A lone tryptophan marked one edge of the site, beside an exposed strand and a helical face where leucines and alanines lay among lysines. The target was a RelE family toxin from a type II toxin-antitoxin system of an uncultured Campylobacter species.

The target sequence was: MRWRTEYNEQVLKELARLDKVDAKMILSSIQEFADRFSPEYEKSLMASGKIKKLKSKRNLYRLRFRVFRVIYCKENEQLKILVIRIGHRKDVYENL

The starting minibinder, 64 residues long, was: QKYKLKAIPVNLSKDERDEFVDALLPLIEAIERGASPEEIERIAQEIRERFGDESVLEPFPPKQ

Backbone model:
């Protein structure tokens, strides 16, 4: 099964503000994550601390890539990973 | 005009994924700087031709 990614306008702005090297790294990491996605893969990343479920009304998750964090949610029926925010670890939680 | 970017995984190798991401970056930059809808669509169409006919870019809200 293949999960699709979707990036909203806020994330497009956040990507545009990054250096090309960082933006490329983050996009590539997210696409690899989605390509490998399964319940078992997600569970292993939660066990290692790379994924954490956030306390929110929206079932948000934080995925860690080096100094960057990705906030996402899932639409299981459509097999879609919706990327909500990208940023450095200290900035990504602001205005959630 | 608002946009959302769909980037659908298609069993790309690491090198193919790098090429896809490299192609996405100019599209993202054009959207952020407020390029014309015609320029944005031209870039998006080039990506579809290289990497598949799946939609890469969709106006947001998607209407109508």
């Amino acid at each position: 099964m293949r999960w699709r990614t979707e990036y909203n306008e806020q994330v497009l702005k956040e990507l545009a503000r990054l250096d090309k090297v960082d933006a490329k790294m983050i996009l590539s990491s997210i696409q690899e994550f989605a390509d490998r996605f399964s319940p078992e893969y997600e569970k292993s990343l939660m066990a290692s601390g790379k994924i954490k479920k956030l306390k929110s009304k929206r079932n948000l998750y934080r995925l860690r890539f080096r100094v960057f964090r990705v906030i996402y949610c899932k639409e299981n029926e459509q097999l879609k990973i919706l990327v909500i925010r990208i940023g450095h670890r200290k900035d990504v939680y602001e205005n959630l | 005009q608002k946009y959302k970017l769909k980037a659908i995984p298609v069993n790309l190798s690491k090198d193919e994924r790098d090429e896809f991401v490299d192609a996405l970056l100019p599209l993202i930059e054009a959207i952020e700087r407020g390029a014309s809808p015609e320029e944005i669509e031209r870039i998006a169409q080039e990506i579809r031709e290289r990497f598949g006919d799946e939609s890469v870019l969709e106006p947001f809200p998607p209407k109508q």

Every structure and outcome you will meet came from computation, with nothing measured at the bench. The binder laid its first strand along the target's strand and its first helix across the helical face. Each step made substitutions in the best binder so far, which I'll call the template, and only a predicted improvement replaced it.

The first step combined A7F, P9K and V21R. Ala7 had paired backbones with target Thr5, Pro9 had rested against target Trp3, Arg4, Ala34 and Asp35, and Val21 against target Lys24, Leu27 and Ser28. In the presence of these substitutions, predicted binding appeared diminished. No reliable pose emerged, perhaps because three larger side chains crowded a close fit.

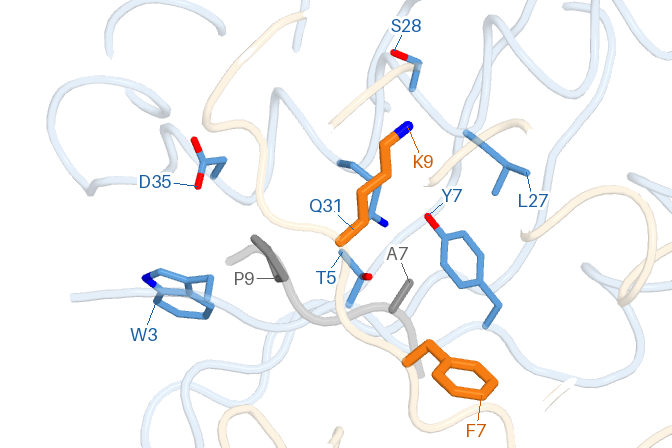
P9K and A7F are overlaid on the template's pose near target Trp3, Thr5 and Asp35, with old side chains gray, new ones orange and target residues blue. Dashes in these pictures mark polar contacts in a single prediction; the text counts only contacts that most of the models share.

Next came R17Y and I31M, where binder Arg17 had touched target Glu32, and binder Ile31 target Leu12. Computed binding strength for this variant seemed lower than for the template. The binder could not be placed with confidence, so contacts offered no explanation.

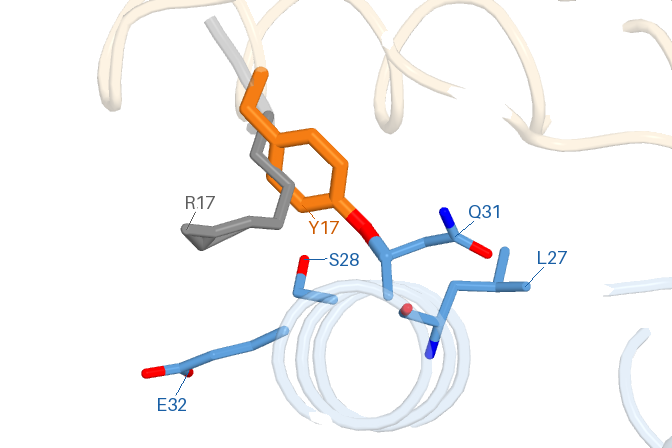
R17Y is shown near target Gln31 and Glu32.

I28T altered an isoleucine lying against target Leu12, Leu15 and Ala16. When evaluated, this binder was predicted to bind about as strongly as the template, which stayed. Threonine kept only the Leu12 contact, but new backbone bonding between binder Tyr3 and target Glu9 may have compensated.

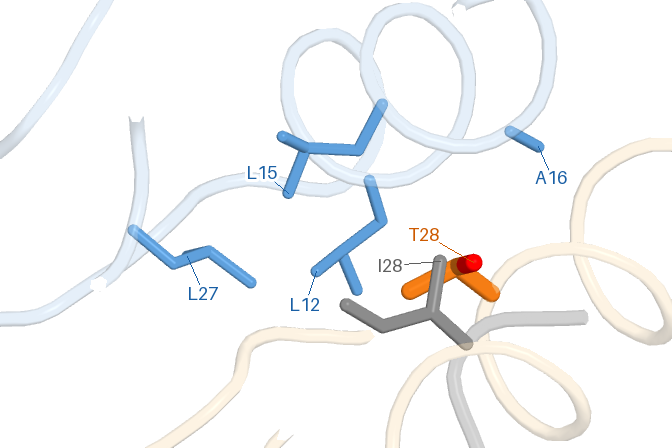
I28T is shown with target Leu12, Leu15 and Ala16.

What was modeled next was N11G, at a loop asparagine that grazed target Arg2, and it appeared to enhance binding. The glycine only brushed target Asp35, while binder Asp18 and Glu29 gained salt bridges to target Lys24 and Lys20. Glycine's backbone freedom may have let the neighboring helix settle. It was carried forward.

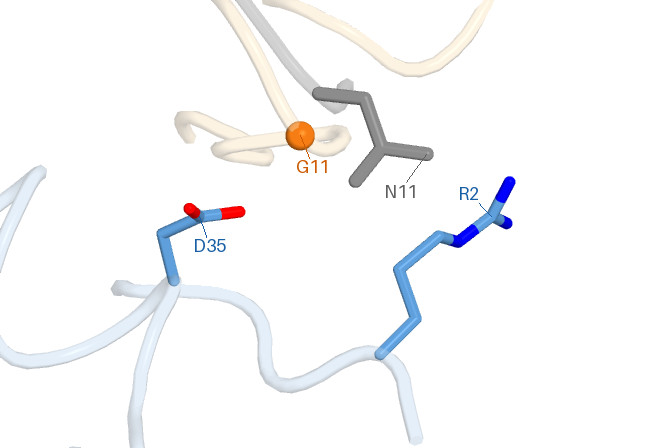
N11G is shown with target Arg2 and Asp35.

Then came K2R, L5E and L25R. Lys2 had formed a salt bridge with target Glu9, Leu5 had met target Tyr7 and Leu12, and Leu25 target Ala23, Lys24 and Leu27. Following these substitutions, the binder was predicted to bind far more weakly. It found no dependable pose, plausibly because two hydrophobic contacts had been given charges.

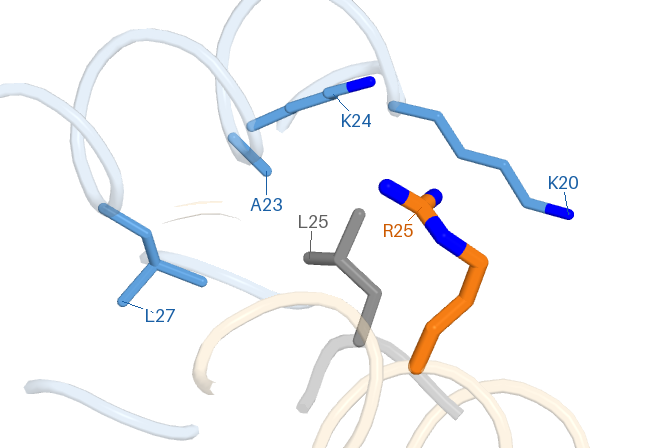
L25R is overlaid on the template's pose near target Lys20, Ala23, Lys24 and Leu27.

L25Y alone replaced that same leucine over target Ala23, Lys24 and Leu27. In its presence, modeled binding appeared diminished. The tyrosine reached target Lys20 in place of Leu27, and the salt bridges from binder Asp18 and Glu29 disappeared. In this setting, the ring probably disturbed more than it supplied.

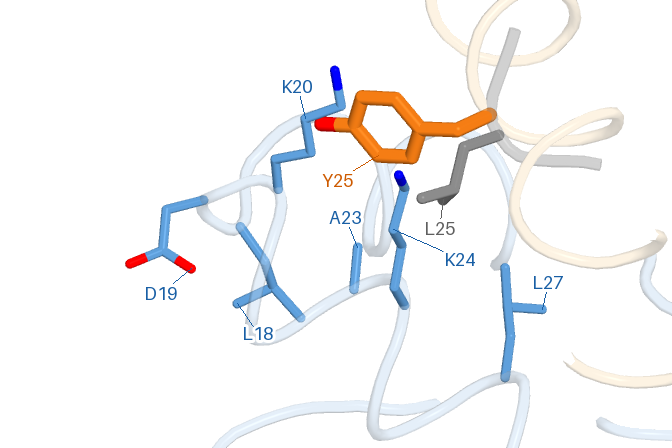
L25Y is shown among target Lys20, Ala23, Lys24 and Leu27.

F20T, I28M and E32W followed. Phe20 had skimmed target Gln31, Ile28 had met target Leu12 and Leu15, and binder Glu32 had lain against target Leu12, Lys13 and Ala16. Predicted binding strength seemed far lower than for the template. Without a trustworthy pose, crowding around target Leu12, or a binder core weakened by losing phenylalanine, remained guesses.

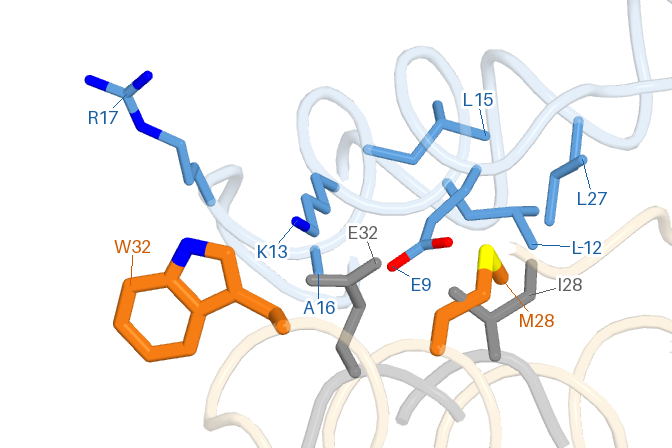
I28M and E32W are shown near target Leu12, Lys13, Leu15 and Ala16.

P9D changed the proline beside target Trp3, Ala34 and Asp35. On evaluation, this binder was expected to bind more weakly than the template. Its placement was uncertain. The new carboxylate may have repelled target Asp35, and the loop may have missed proline's rigidity.

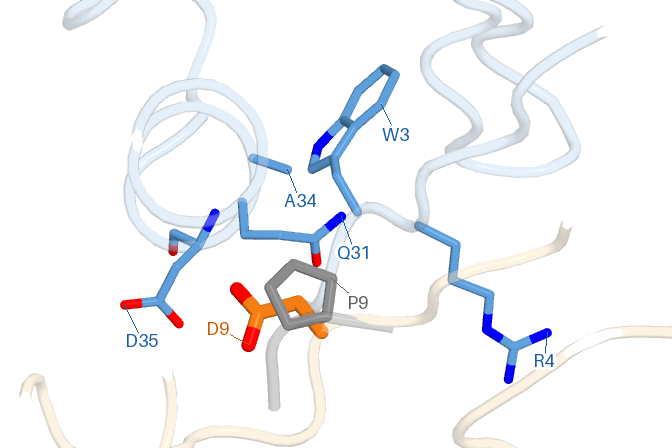
P9D is shown beside target Trp3, Ala34 and Asp35.

The next step joined V10T, L25Y and E29L. Val10 had touched target Arg2, Leu25 still covered target Ala23, Lys24 and Leu27, and Glu29 had bridged to target Lys20. As modeled, the trio appeared to enhance binding, and it became the template. Thr10 made only glancing contacts, Tyr25 met target Lys20, Ala23 and Lys24, and Leu29 reached target Ala16. Binder Ile28 also picked up target Leu27. Since L25Y alone had fared worse, context evidently mattered: perhaps these added hydrophobic contacts repaid the lost salt bridges.

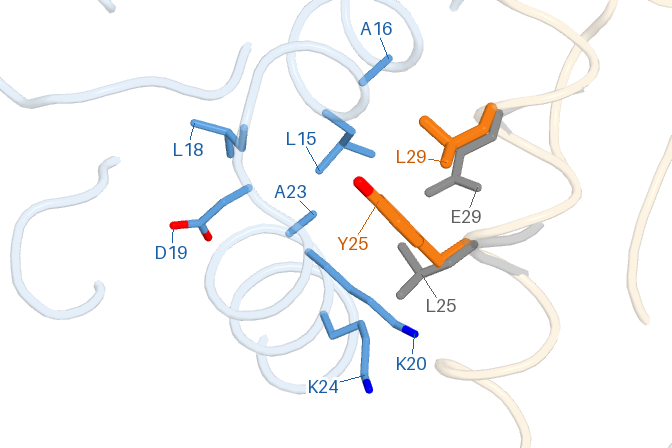
L25Y and E29L are shown with target Ala16, Lys20, Ala23 and Lys24.

V21T, E32K and E58V came next. Val21 had sat against target Lys24, Leu27 and Ser28, binder Glu32 against target Leu12, Lys13 and Ala16, and Glu58 near the like-charged target Glu6. Following these substitutions, the binder was computed to bind far more weakly. Thr21 lost Ser28, Lys32 held only Ala16, and Val58 made no lasting contact. Binder Ile28 also left target Leu12 and Leu27, suggesting that the helix's hydrophobic grip had loosened.

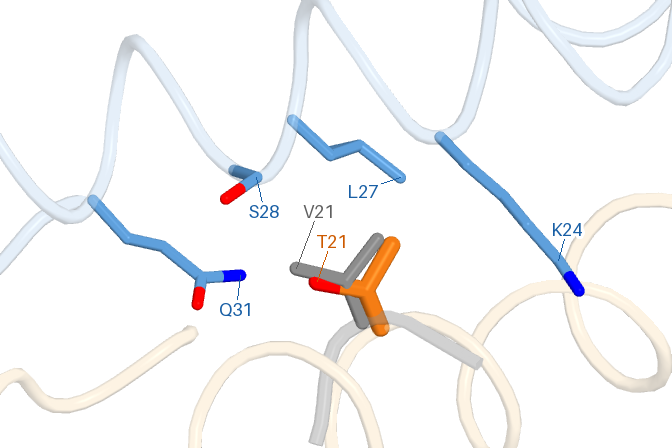
V21T is shown with target Lys24, Leu27 and Ser28.

L5I and I8A took us to the strand, where Leu5 had touched target Tyr7 and Leu12, and Ile8 target Arg4. In their presence, predicted binding appeared enhanced, and both were kept. Ile5 preserved leucine's contacts, including the backbone bond to Tyr7. Ala8 added a backbone hydrogen bond to target Arg2, although binder Pro9 lost its packing. Isoleucine's preference for strands may have helped, as may the smaller side chain at position 8.

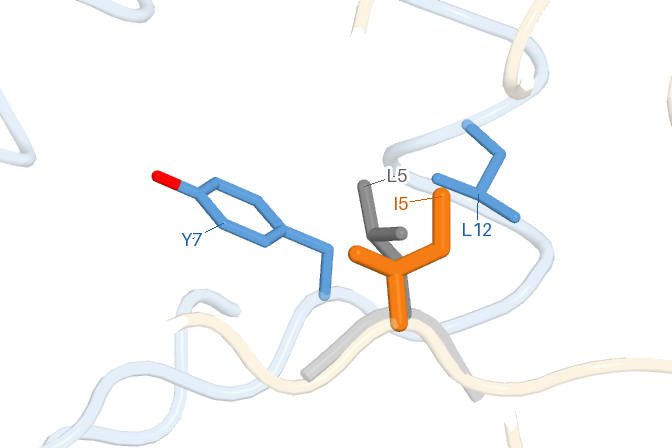
L5I is shown with target Tyr7 and Leu12.

Then came Y3F and D22F. Tyr3 had only brushed target Glu9 and Leu12, while Asp22 had formed a salt bridge with target Lys24. Modeled binding strength seemed far lower than for the template. Phe3 remained peripheral, and Phe22 leaned on Lys24 without answering its charge. Binder Lys2 also lost its bridge to target Glu9, so lost charge pairing was a plausible cause.

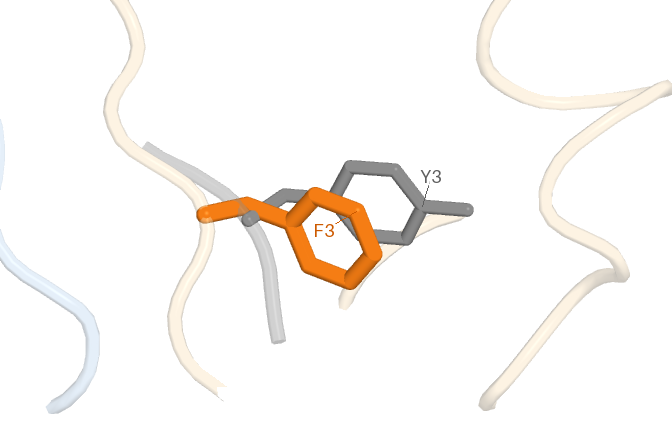
Y3F is shown with no target residue close enough to draw.

V21Y and Y25W changed neighbors on the helix face, with Val21 against target Lys24, Leu27 and Ser28, and Tyr25 against target Lys20, Ala23 and Lys24. Once evaluated, this binder was predicted to bind far more weakly than the template. Tyr21 hydrogen-bonded to target Gln31 and Trp25 spread toward target Leu15 and Ala16, but contacts with target Arg4, Thr5 and Glu9 were lost. The larger rings may have levered the binder's strand out of position.

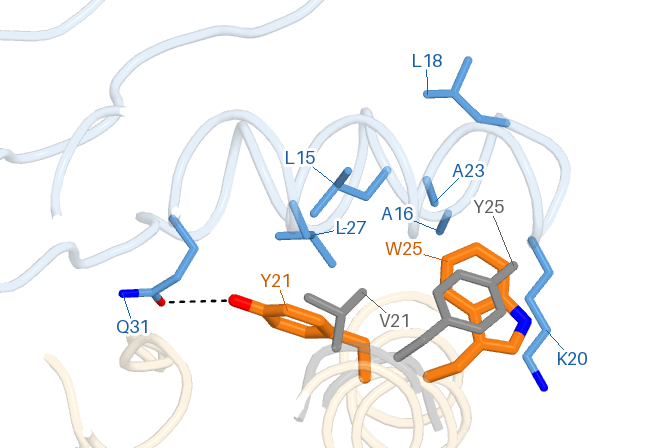
Y25W and V21Y are shown with target Leu15, Lys20, Leu27 and Gln31.

I5L and Y25L restored two original leucines, alongside E32K. Ile5 had touched target Tyr7 and Leu12, Tyr25 target Lys20, Ala23 and Lys24, and binder Glu32 target Leu12, Lys13 and Ala16. What was modeled here appeared to impair binding greatly. Leu25 kept tyrosine's partners, but binder positions 5, 31 and 32 all lost target Leu12. E32K had now figured in two large setbacks, perhaps through repulsion by target Lys13 and Arg17, though it was never tested alone.

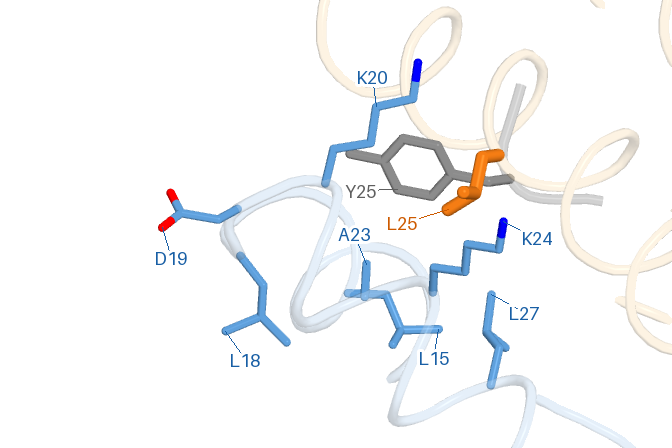
Y25L is shown with target Lys20, Ala23 and Lys24.

K2G and F60L lay near opposite ends of the binder chain. Lys2 had bridged to target Glu9, and Phe60 had lacked any steady target partner. Following these substitutions, the binder was predicted to bind more strongly, and both were retained. Gly2 scarcely reached Glu9, while Leu60 now packed against it. That packing may have been worth more than an exposed salt bridge.

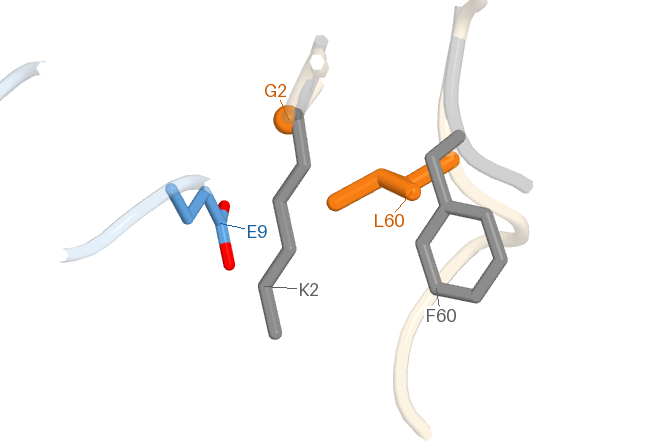
K2G and F60L are shown around target Glu9.

A7S, V21I and S55F came together. Ala7 had paired backbones with target Thr5, Val21 had met target Lys24, Leu27 and Ser28, and Ser55 had made no lasting contact. In their presence, computed binding appeared enhanced, giving a new template. Ile21 kept valine's partners, perhaps filling the space better, while Ser7 touched lightly and Phe55 found no steady partner. The Thr5 pairing passed to binder Ala8, and binder Lys6 gained a salt bridge to target Glu6. No single substitution could claim the credit.

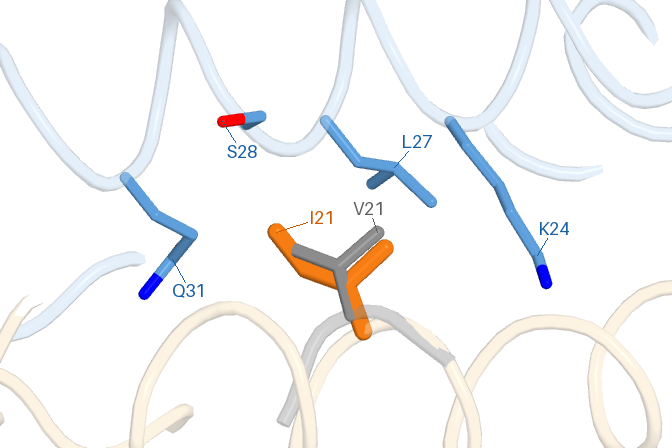
V21I is shown with target Lys24, Leu27 and Ser28.

Next were L12W and Y25R. The binder's Leu12 had grazed target Asp35, and Tyr25 had covered target Lys20, Ala23 and Lys24. Predicted binding strength seemed lower than for the template. Trp12 made no stable contact. Arg25 hydrogen-bonded to the backbone of target Leu15 and Leu18 but packed only against Lys20, and a positive charge probably suited this lysine-flanked patch poorly.

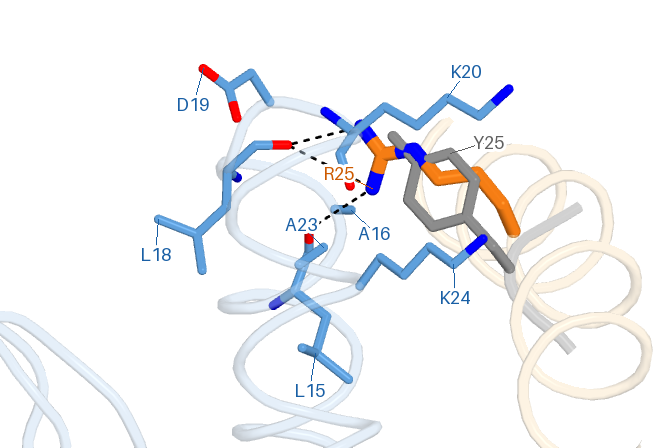
Y25R is shown with target Leu15, Leu18 and Lys20.

K6R and L24Y changed the lysine bridging to target Glu6 and a leucine resting on target Leu27. When evaluated, this binder was expected to bind far more weakly than the template. Arg6 touched Glu6 without the bridge and approached the like-charged target Arg4. Tyr24 reached target Tyr7, which lost its packing with binder Ile5. Either repulsion or crowding could have unsettled the strand.

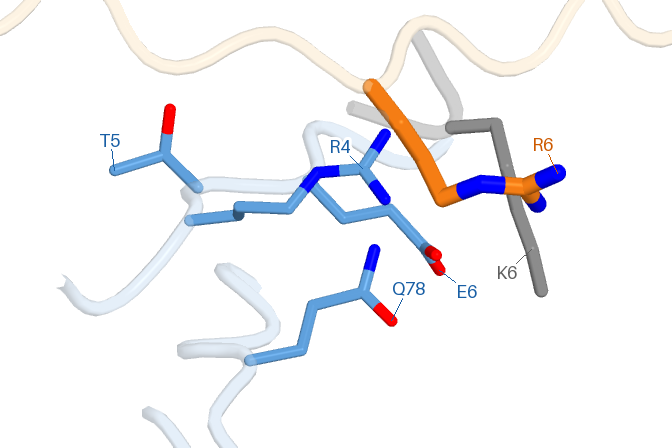
K6R is shown with target Arg4, Glu6 and Gln78.

Then came Y3A, L29I and I31V. Tyr3 had skimmed target Glu9 and Leu12, Leu29 had rested on target Ala16, and Ile31 had just reached target Leu12. As modeled, the combination appeared to impair binding. Ala3 stayed marginal, Ile29 kept Ala16, and Val31 lost touch. Binder Lys4 and Lys6 also lost contacts with target Glu6, hinting at an indirect effect on the strand.

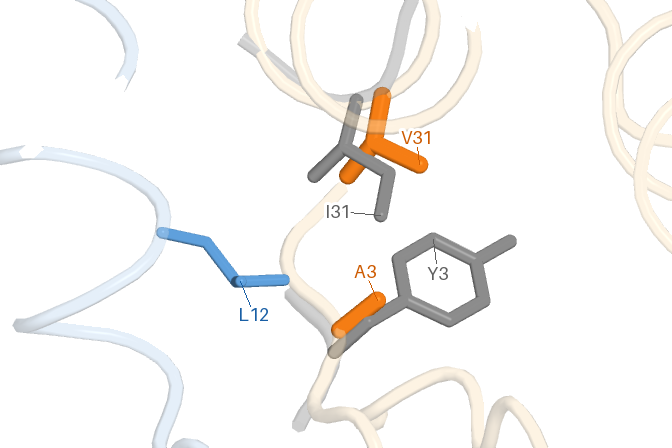
Y3A and I31V are shown near target Leu12.

The best design was therefore the template formed by adding A7S, V21I and S55F to the earlier N11G, V10T, L25Y, E29L, L5I, I8A, K2G and F60L. It was predicted to bind far better than the start, with a confidently modeled interface.

Its sequence was: QGYKIKSAPTGLSKDERDEFIDALYPLILAIERGASPEEIERIAQEIRERFGDEFVLEPLPPKQ

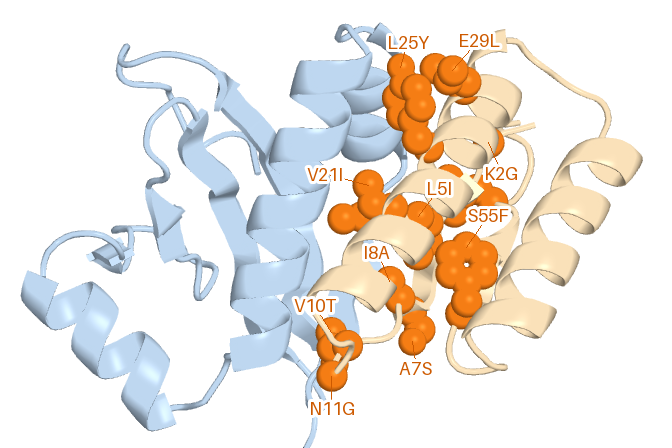
The final complex is shown with the target pale blue, the binder pale orange, and side chains that differ from the start as orange spheres.

So what did this target want from a binder? Along the strand, the predictions favored backbone pairing from binder Ile5 and Ala8 to target Tyr7 and Thr5, a hydrophobic side chain at position 5 reaching target Leu12, and lysines at 4 and 6 for target Glu6. In the loop they favored proline at 9 and glycine at 11, with Thr10 ending up against that lone tryptophan, target Trp3. Binder Arg17 and Glu54 added salt bridges, the first to target Asp35 and the second to target Arg2 and Arg4.

Along the binder's helix, they favored aliphatic side chains at 21, 24, 28 and 29 over target Leu12, Leu15, Ala16 and Leu27, though threonine was tolerated at 28. Tyrosine at 25 earned its place only in company with Thr10 and Leu29. Acids bordered this patch, with binder Asp22 meeting target Lys24 and binder Glu32 meeting target Arg17.

The predictions disfavored designs with charges at binder positions 5, 9 or 25, aromatic rings at 21 or 24, or either bordering acid removed. Most of those warnings came from combined substitutions, so take them as tendencies. Overall, the predictions favored a helix that filled the hydrophobic patch while leaving the strand pairing undisturbed.